# Tuning a nanobody against a Klebsiella BapA/Bap/LapF family protein

The surface covered by this nanobody is a patch of strands and neighbouring loops, where aliphatic side chains and a tryptophan lie among charged residues. It belongs to a BapA/Bap/LapF family prefix-like domain-containing protein from Klebsiella pneumoniae. All structures and binding effects described here were computed, not measured, and may be mistaken.

Target sequence: MKNINITAKDTGVKYTVDGNLVNLNTQSVVVLHIKREDISSFSRQGNDLVLKINDGSTLTLKDFFVNDANGHHSDLVLQDDDSGALWWLEGAGTSDAHYSLISDI

Starting nanobody: QVQLQESGGGLVQAGGSLRLSCAASGSSISDYSMGWYRQAPGKEREFVATINRLFIAKYADSVKGRFTISRDNAKNTVYLQMNSLKPEDTAVYYCAVGTKFFIYRAEDADYWGQGTQVTVSS

Co-folded model of the target and the binder:
């Protein structure tokens, strides 16, 4: 996957990576340029969030579920590049996982 | 309870720059949206910029391209970098926090700072 945008939640420092395995060095906000309907499934594997993409590929966000001192883990946002809509994955790793529209752009 | 303290205001000539800071105490800001508002004499308080806890920023049209909001949760601080200042930017600038995803309106904010004066001379 290309153009994965990462923001460190502690400092606000931003960077971009490509690949199928992303190491999160600190709690982060991860923005993927992909539509919700293009992801077939999510799973939690230890501290990692694993996405299965409809094309048969996988994306692993390592340490996604590692908490900071306040009990917060990383966050995942999907950006629909056609509309600019941002969808936040709430409840990741739980049975209550769902998307919420953050705002119209 | 969150206490907010603005700093960095002052007098600057048109075309100049200022950086406002808002230091929070009492609680971590990591769960809050942060915002900047301003009030000129005889006018209502108006929205300037907000940044939510997912680092998504929004700006009033009058400041887009000139102002940048940022947050440093480790320092419990939000910033407003103001470039290309104009006389119409003259106001008291207020920092605010709230639990809504965006705090566009003053009623969306839960806690307010005391304000810092920004004066832009021609």
């Amino acid at each position: 996957m290309k153009n994965i945008n990462i923001t460190a939640k502690d400092t606000g420092v931003k960077y971009t990576v490509d690949g199928n395995l992303v190491n999160l060095n600190t709690q982060s906000v991860v923005v993927l340029h992909i539509k919700r309907e293009d992801i077939s499934s999510f799973s939690r594997q230890g501290n990692d969030l694993v996405l299965k993409i409809n094309d048969g590929s996988t994306l692993t966000l390592k340490d996604f579920f590692v908490n900071d001192a306040n009990g917060h883990h990383s966050d995942l946002v999907l950006q629909d590049d056609d509309s600019g809509a941002l969808w936040w994955l709430e409840g990741a790793g739980t049975s209550d996982a769902h998307y919420s529209l953050i705002s119209d752009i | 309870q969150v206490q907010l303290q603005e700093s960095g205001g002052g007098l600057v000539q048109a075309g100049g720059s200022l950086r406002l800071s808002c230091a929070a105490s009492g609680s971590s800001i990591s769960d809050y949206s942060m915002g900047w508002y301003r009030q000129a004499p005889g006018k209502e308080r108006e929205f300037v910029a907000t940044i939510n806890r997912l680092f998504i920023a929004k700006y009033a049209d009058s400041v887009k391209g000139r102002f940048t909001i940022s947050r440093d949760n480790a320092k419990n601080t939000v910033y407003l970098q103001m470039n290309s200042l104009k006389p119409e930017d003259t106001a008291v600038y207020y920092c605010a926090v709230g639990t809504k995803f965006f705090i566009y309106r003053a009623e969306d904010a839960d806690y307010w700072g005391q304000g810092t004066q920004v004066t832009v001379s021609s």

Residues are numbered sequentially along each chain, not by an antibody scheme, and all mutations are in the binder.

At the start, the binder's CDR2 (Arg53 to Ile56) lay across the target from Thr7 and Lys9 to Leu86, Trp88 and Ile102. From CDR3, Phe101 and Phe102 also met target Ile102, while Asp31 in CDR1 hydrogen-bonded to target His72. Framework residues Asn73 and Ala74 formed hydrogen bonds with the backbone of the target's Lys9–Asp10 loop.

## Round 1: L54P

L54P was strongly disfavored by the calculation. The binder's Leu54 had rested against target Val29, Asp75 and Trp88, but the proline variant could not be placed reliably. Proline has less reach and restricts the backbone, either of which may have disturbed CDR2.

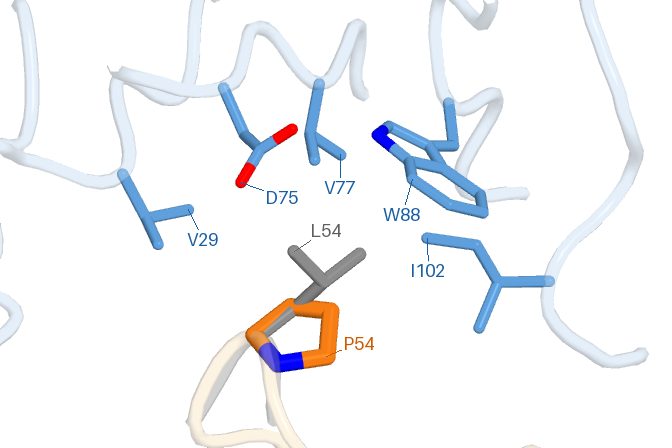
L54P overlaid on the earlier pose, with the old side chain gray, the new one orange, and target Val29, Asp75, Val77, Trp88 and Ile102 blue. The close-ups each come from a single predicted structure, whose polar contacts are dashed; the text counts only contacts that most of the models share.

## Round 2: L54F

With L54F, predicted binding was greatly reduced. No dependable binding mode emerged, although phenylalanine is hydrophobic like leucine. The space between target Val29 and Trp88 probably demanded a particular shape, which a broad, rigid ring did not supply.

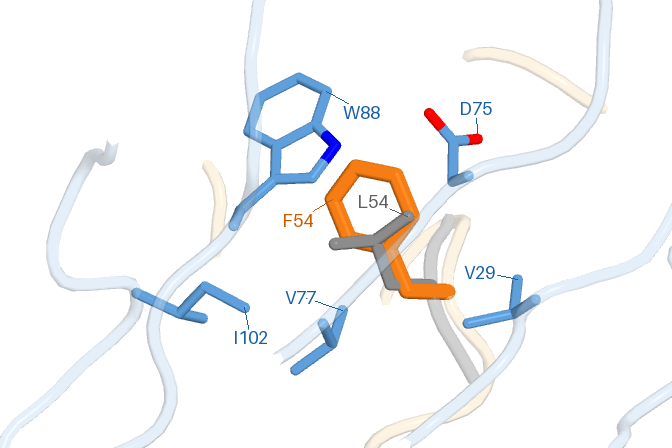
L54F superimposed on the earlier pose, near target Val29, Asp75 and Trp88.

## Round 3: F101L

F101L left predicted binding essentially unchanged, and the starting design remained the running best. The leucine kept Phe101's contact with target Ile102 but not with Trp88, and binder Leu54 lost touch with target Val29. An aromatic ring seemed unnecessary at this CDR3 position.

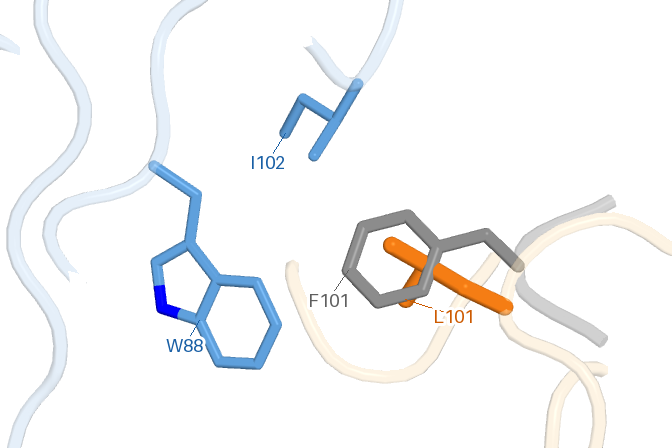
F101L beside target Trp88 and Ile102.

## Round 4: D31Y/F55T/I56Y

The predicted effect of D31Y/F55T/I56Y was strongly negative. Previously, binder Asp31 had bonded to target His72, Phe55 had covered target Thr7, Lys9 and Gly12, and Ile56 had met target Leu86 and Ile102. The variant's placement was uncertain, and no single mutation could be blamed.

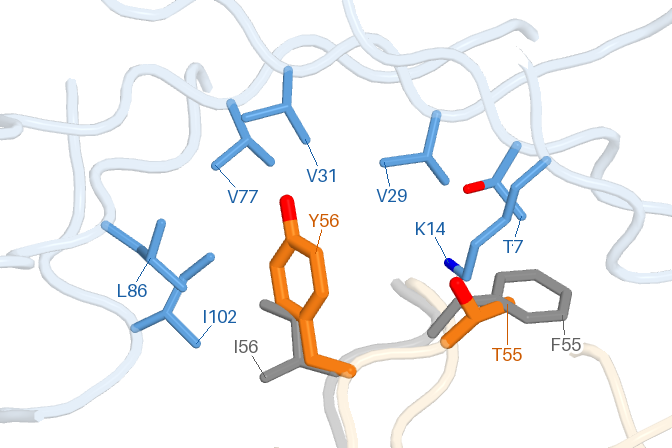
F55T/I56Y overlaid on the earlier pose, with target Thr7, Val29, Leu86 and Ile102.

## Round 5: R53K/F101M

R53K/F101M improved predicted binding and became the running best. Lys53 lay against target Trp88 as arginine had, while Met101 retained target Ile102 but gave up Trp88. Binder Phe102 and Tyr104 both gained contact with target Asp104, and binder Asp31 lost its hydrogen bond. Flexible methionine may have let CDR3 settle differently, but the two mutations were not tested separately.

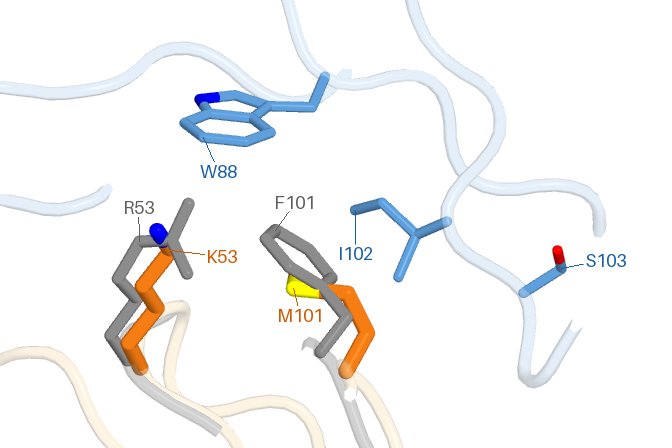
R53K/F101M near target Trp88, Ile102 and Ser103.

## Round 6: I56R/F102M

I56R/F102M was expected to reduce affinity. Arg56 still reached target Leu86 but lost Ile102. Met102 only grazed target Ile102, whereas phenylalanine had spanned Ile102 to Asp104. Binder Met101 gained contact with target Trp88. Placing a charge on a nonpolar patch was a plausible cost, though either mutation could have contributed.

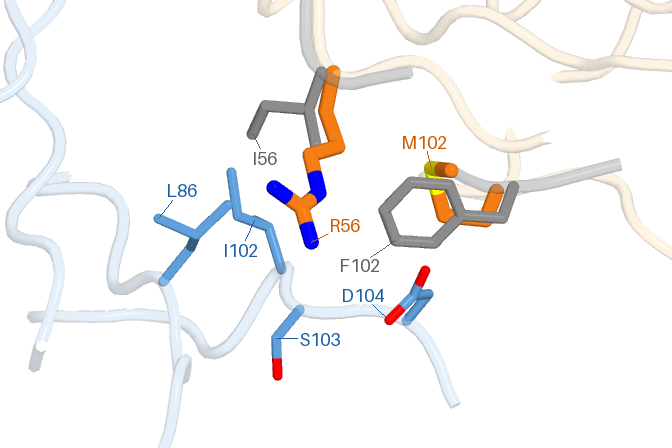
I56R/F102M with target Leu86, Ile102, Ser103 and Asp104.

## Round 7: F55L

For F55L, the predicted effect was strongly negative. Leucine kept the phenylalanine's contacts with target Thr7, Lys9 and Val29 but missed Gly12. Binder Asn73 and Ala74 also lost their hydrogen bonds to the backbone of target Lys9 and Asp10. Glycine leaves room for a flat ring to lie close, so Phe55 may have helped seat this target loop against the framework.

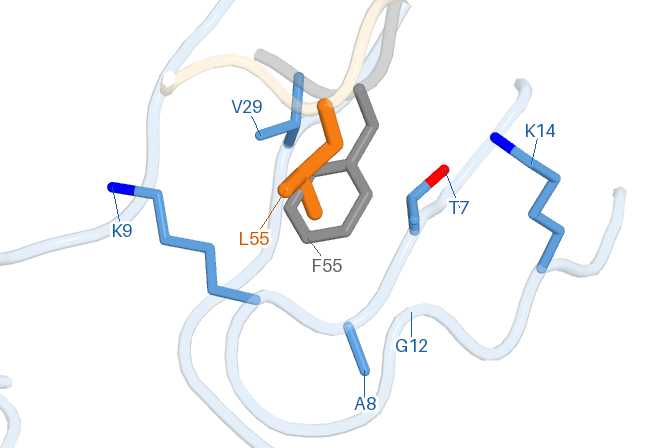
F55L among target Thr7, Lys9, Gly12 and Val29.

## Round 8: S30Q/D31Q/F55S

The calculation strongly disfavored S30Q/D31Q/F55S, and gave it no trustworthy placement. Binder Ser30 and Asp31 had only brushed target His72, whereas Phe55 had been well engaged. Replacing that ring with a small, polar serine was the likeliest cause, though it was not isolated.

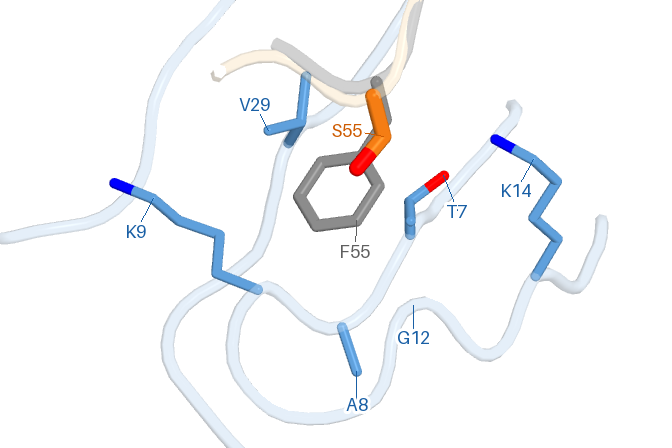
F55S laid over the earlier pose, near target Thr7, Lys9, Gly12 and Val29.

## Round 9: D31Y/L54V/I56M

Predicted binding fell sharply with D31Y/L54V/I56M. In the running best, Leu54 touched target Val29, Asp75, Trp88 and Ile102; the variant had no clear binding mode. Valine is shorter and branches beside the backbone, so it may have filled that space poorly, but the other two mutations could have shared the blame.

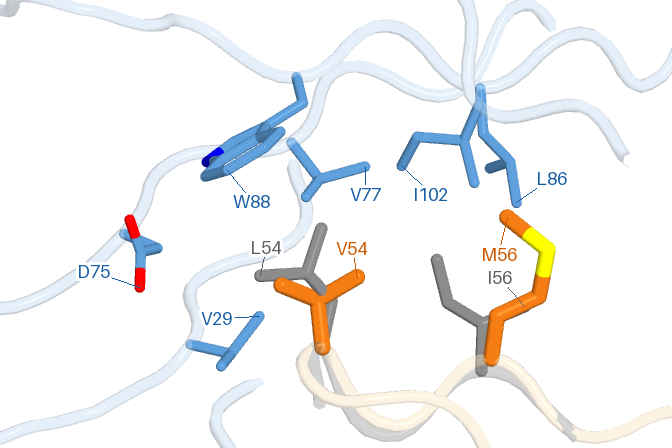
L54V/I56M overlaid on the earlier pose, with target Val29, Leu86, Trp88 and Ile102.

## Round 10: K53P/F102L/Y104H

K53P/F102L/Y104H was expected to reduce affinity greatly. Binder Lys53 had leaned on target Trp88, and the two CDR3 rings had met the target's Ile102–Asp104 stretch. The new complex could not be modelled reliably. Proline might have distorted CDR2, although the individual effects remained unresolved.

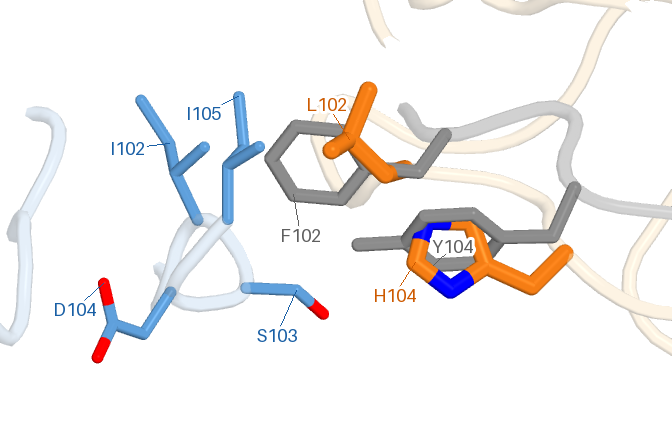
F102L/Y104H beside target Ile102, Ser103, Asp104 and Ile105.

## Round 11: F102G

After F102G, predicted binding was about the same, and the mutation was not kept. Glycine made none of the ring's contacts with target Ile102, Ser103 and Asp104, while binder Tyr104 shifted from target Asp104 to Ile105. A side chain can thus touch the target yet apparently contribute little, which points to the accompanying mutations in rounds 6 and 10.

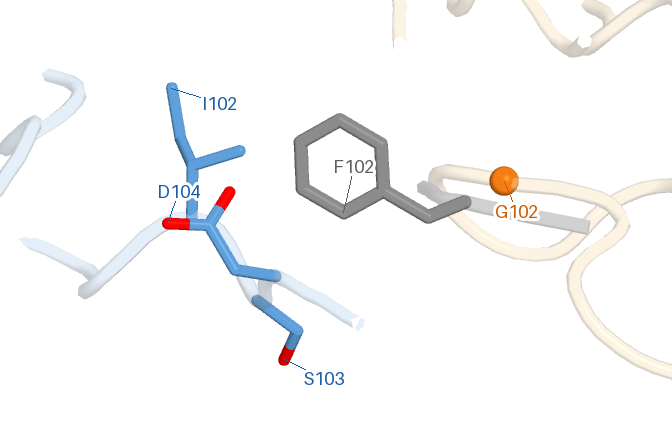
F102G next to target Ile102, Ser103 and Asp104.

## Round 12: D31S/M101I

D31S/M101I had a negative predicted effect. Ser31 skimmed target His72 much as aspartate had, but Ile101 failed to hold methionine's contact with target Ile102. Phenylalanine, leucine and methionine had all reached that residue, so isoleucine's branching beside the backbone may have been the difficulty.

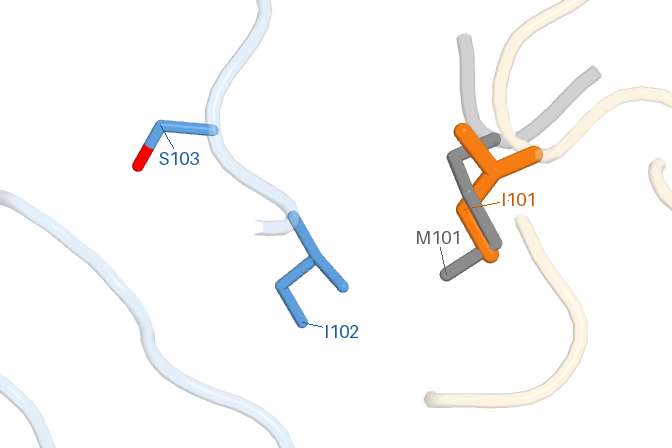
M101I near target Ile102 and Ser103.

## Round 13: F55A/F102M

F55A/F102M was heavily disfavored by the calculation, which found no convincing arrangement for the complex. Since the binder had tolerated losing the Phe102 side chain entirely, suspicion fell on Ala55. A methyl group could hardly replace a ring spanning target Thr7, Lys9, Gly12 and Val29.

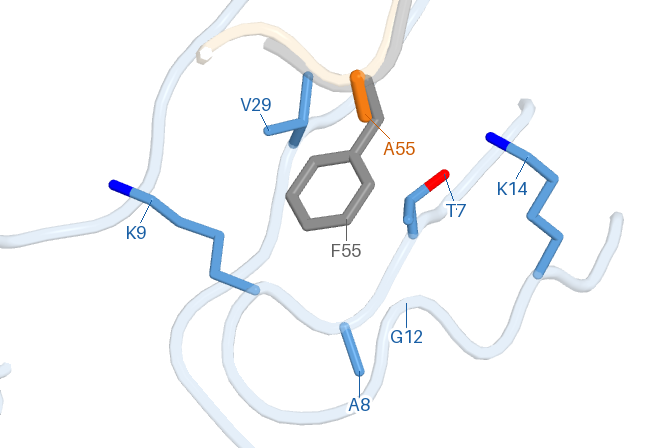
F55A superimposed on the earlier pose, with target Thr7, Lys9, Gly12 and Val29.

## Round 14: F55M

F55M greatly reduced predicted binding and left the binder's placement uncertain. Methionine is large and nonpolar, but it lacks a rigid, flat face. Together with F55L, this suggested that the surface around target Gly12 favored the ring itself.

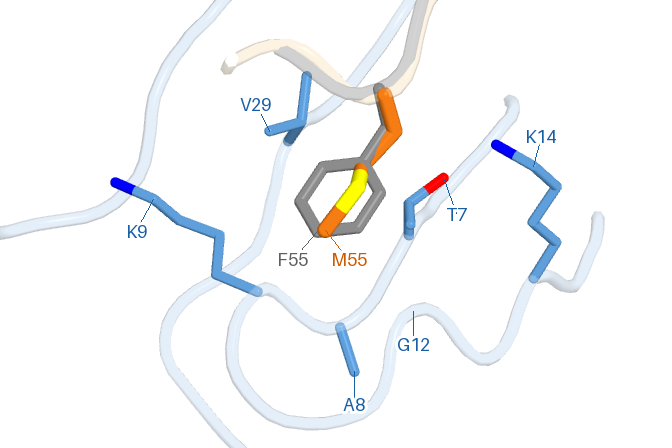
F55M laid over the earlier pose, near target Thr7, Lys9, Gly12 and Val29.

## Round 15: Y104E

Y104E was expected to enhance affinity and joined the running best. The tyrosine had touched target Asp104, whereas glutamate made no lasting target contact, and binder Phe102 also lost touch with Asp104. The contacts did not explain the gain, nor would glutamate be attracted to an aspartate.

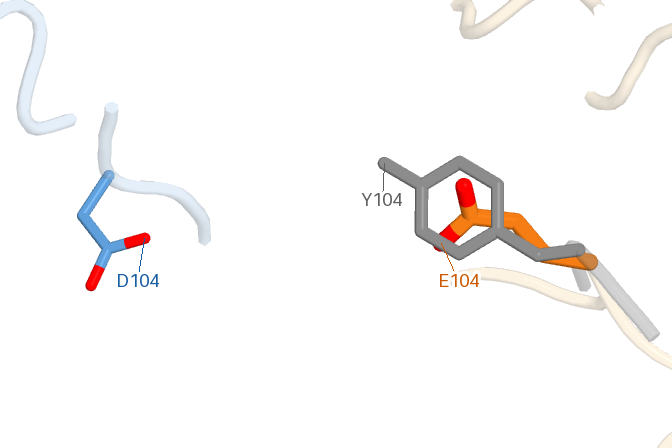
Y104E with target Asp104.

## Round 16: Y32D/I56F/I103L

The calculation favored Y32D/I56F/I103L, and all three mutations were carried forward. Phe56 kept isoleucine's contacts with target Leu86 and Ile102 and added target Val31 and Val77. Binder positions 32 and 103 had no persistent target contact before or after, and framework Asp72 lost contact with target Thr11. Fuller coverage of the hydrophobic patch was a plausible explanation, but I56F was not tested alone.

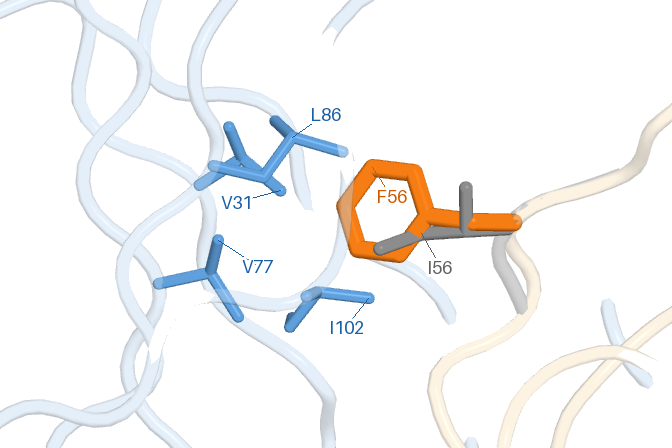
I56F among target Val31, Val77, Leu86 and Ile102.

## Round 17: D31N/L54I

The predicted effect of D31N/L54I was strongly negative. Binder Asp31 was hydrogen-bonded to target His72 again in the running best, whereas Asn31 merely touched it. Ile54 met the same target residues as leucine, but binder Phe56 lost target Val31. Isoleucine's different branching may have shifted CDR2, although the lost hydrogen bond was also a candidate.

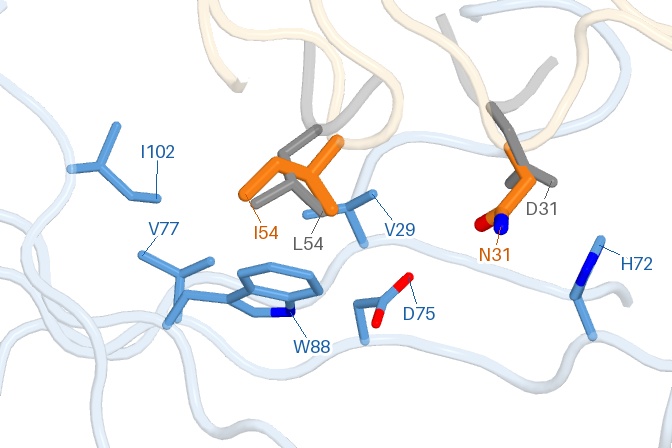
D31N/L54I with target Val29, His72, Asp75, Trp88 and Ile102.

## Round 18: D31S

D31S made no appreciable difference to predicted binding and was not retained. Serine reduced the hydrogen bond with target His72 to a glancing contact, so that bond appeared dispensable. By inference, L54I was the likelier cause in round 17, as was M101I in round 12.

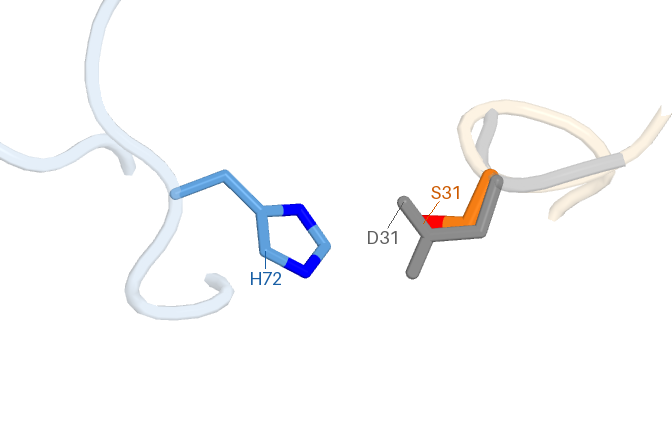
D31S beside target His72.

## Round 19: F56Y

F56Y reduced predicted binding. Tyrosine kept target Val77, Leu86 and Ile102 but lost Val31, while binder Phe55 gained contact with target Val29. The added hydroxyl was probably ill suited to these nonpolar side chains, none of which could offer it a hydrogen bond.

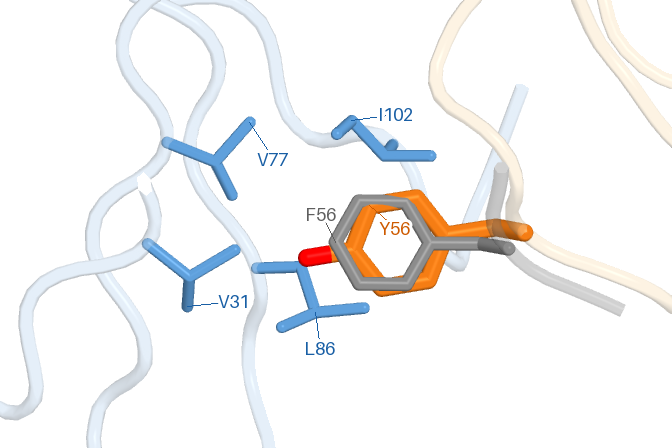
F56Y among target Val31, Val77, Leu86 and Ile102.

## What the target wants from a binder

The best design came from round 16 and carried Y32D/R53K/I56F/F101M/I103L/Y104E. Its predicted binding was greatly improved over the start, and its interface was modelled with confidence.

Final nanobody: QVQLQESGGGLVQAGGSLRLSCAASGSSISDDSMGWYRQAPGKEREFVATINKLFFAKYADSVKGRFTISRDNAKNTVYLQMNSLKPEDTAVYYCAVGTKMFLERAEDADYWGQGTQVTVSS

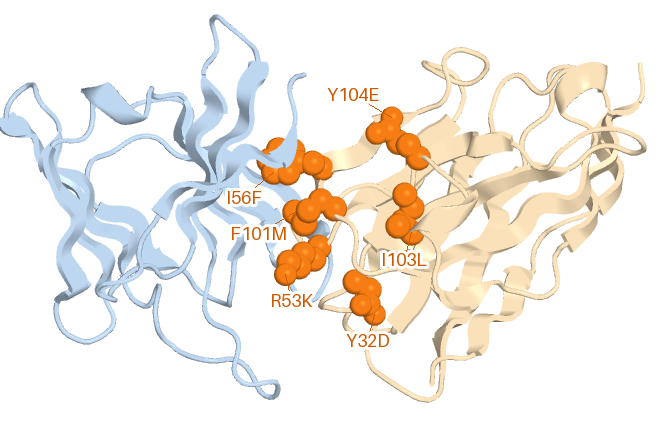
The final complex, with the target pale blue, the binder pale orange, and side chains that differ from the start as orange spheres.

The predictions favored a closely fitted, hydrophobic CDR2 as the core of the interface. Position 54 preferred leucine against target Val29, Asp75, Trp88 and Ile102. Position 55 preferred phenylalanine over target Thr7, Lys9 and Gly12, beside the loop held by the binder's Asn73 and Ala74. At position 56, phenylalanine covered target Val31, Val77, Leu86 and Ile102 and was favored over tyrosine.

Around this core, the calculation accepted lysine or arginine at binder position 53 against target Trp88, and methionine, leucine or phenylalanine at 101 against target Ile102. Binder Asp31 and Phe102 appeared replaceable despite their contacts, and glutamate was favored over tyrosine at 104 without a clear structural reason.

The predictions argued most strongly against replacing Leu54 or Phe55, even with another hydrophobic residue. They also discouraged polar or charged groups at binder position 56 and, more tentatively, proline at 53 and isoleucine at 101.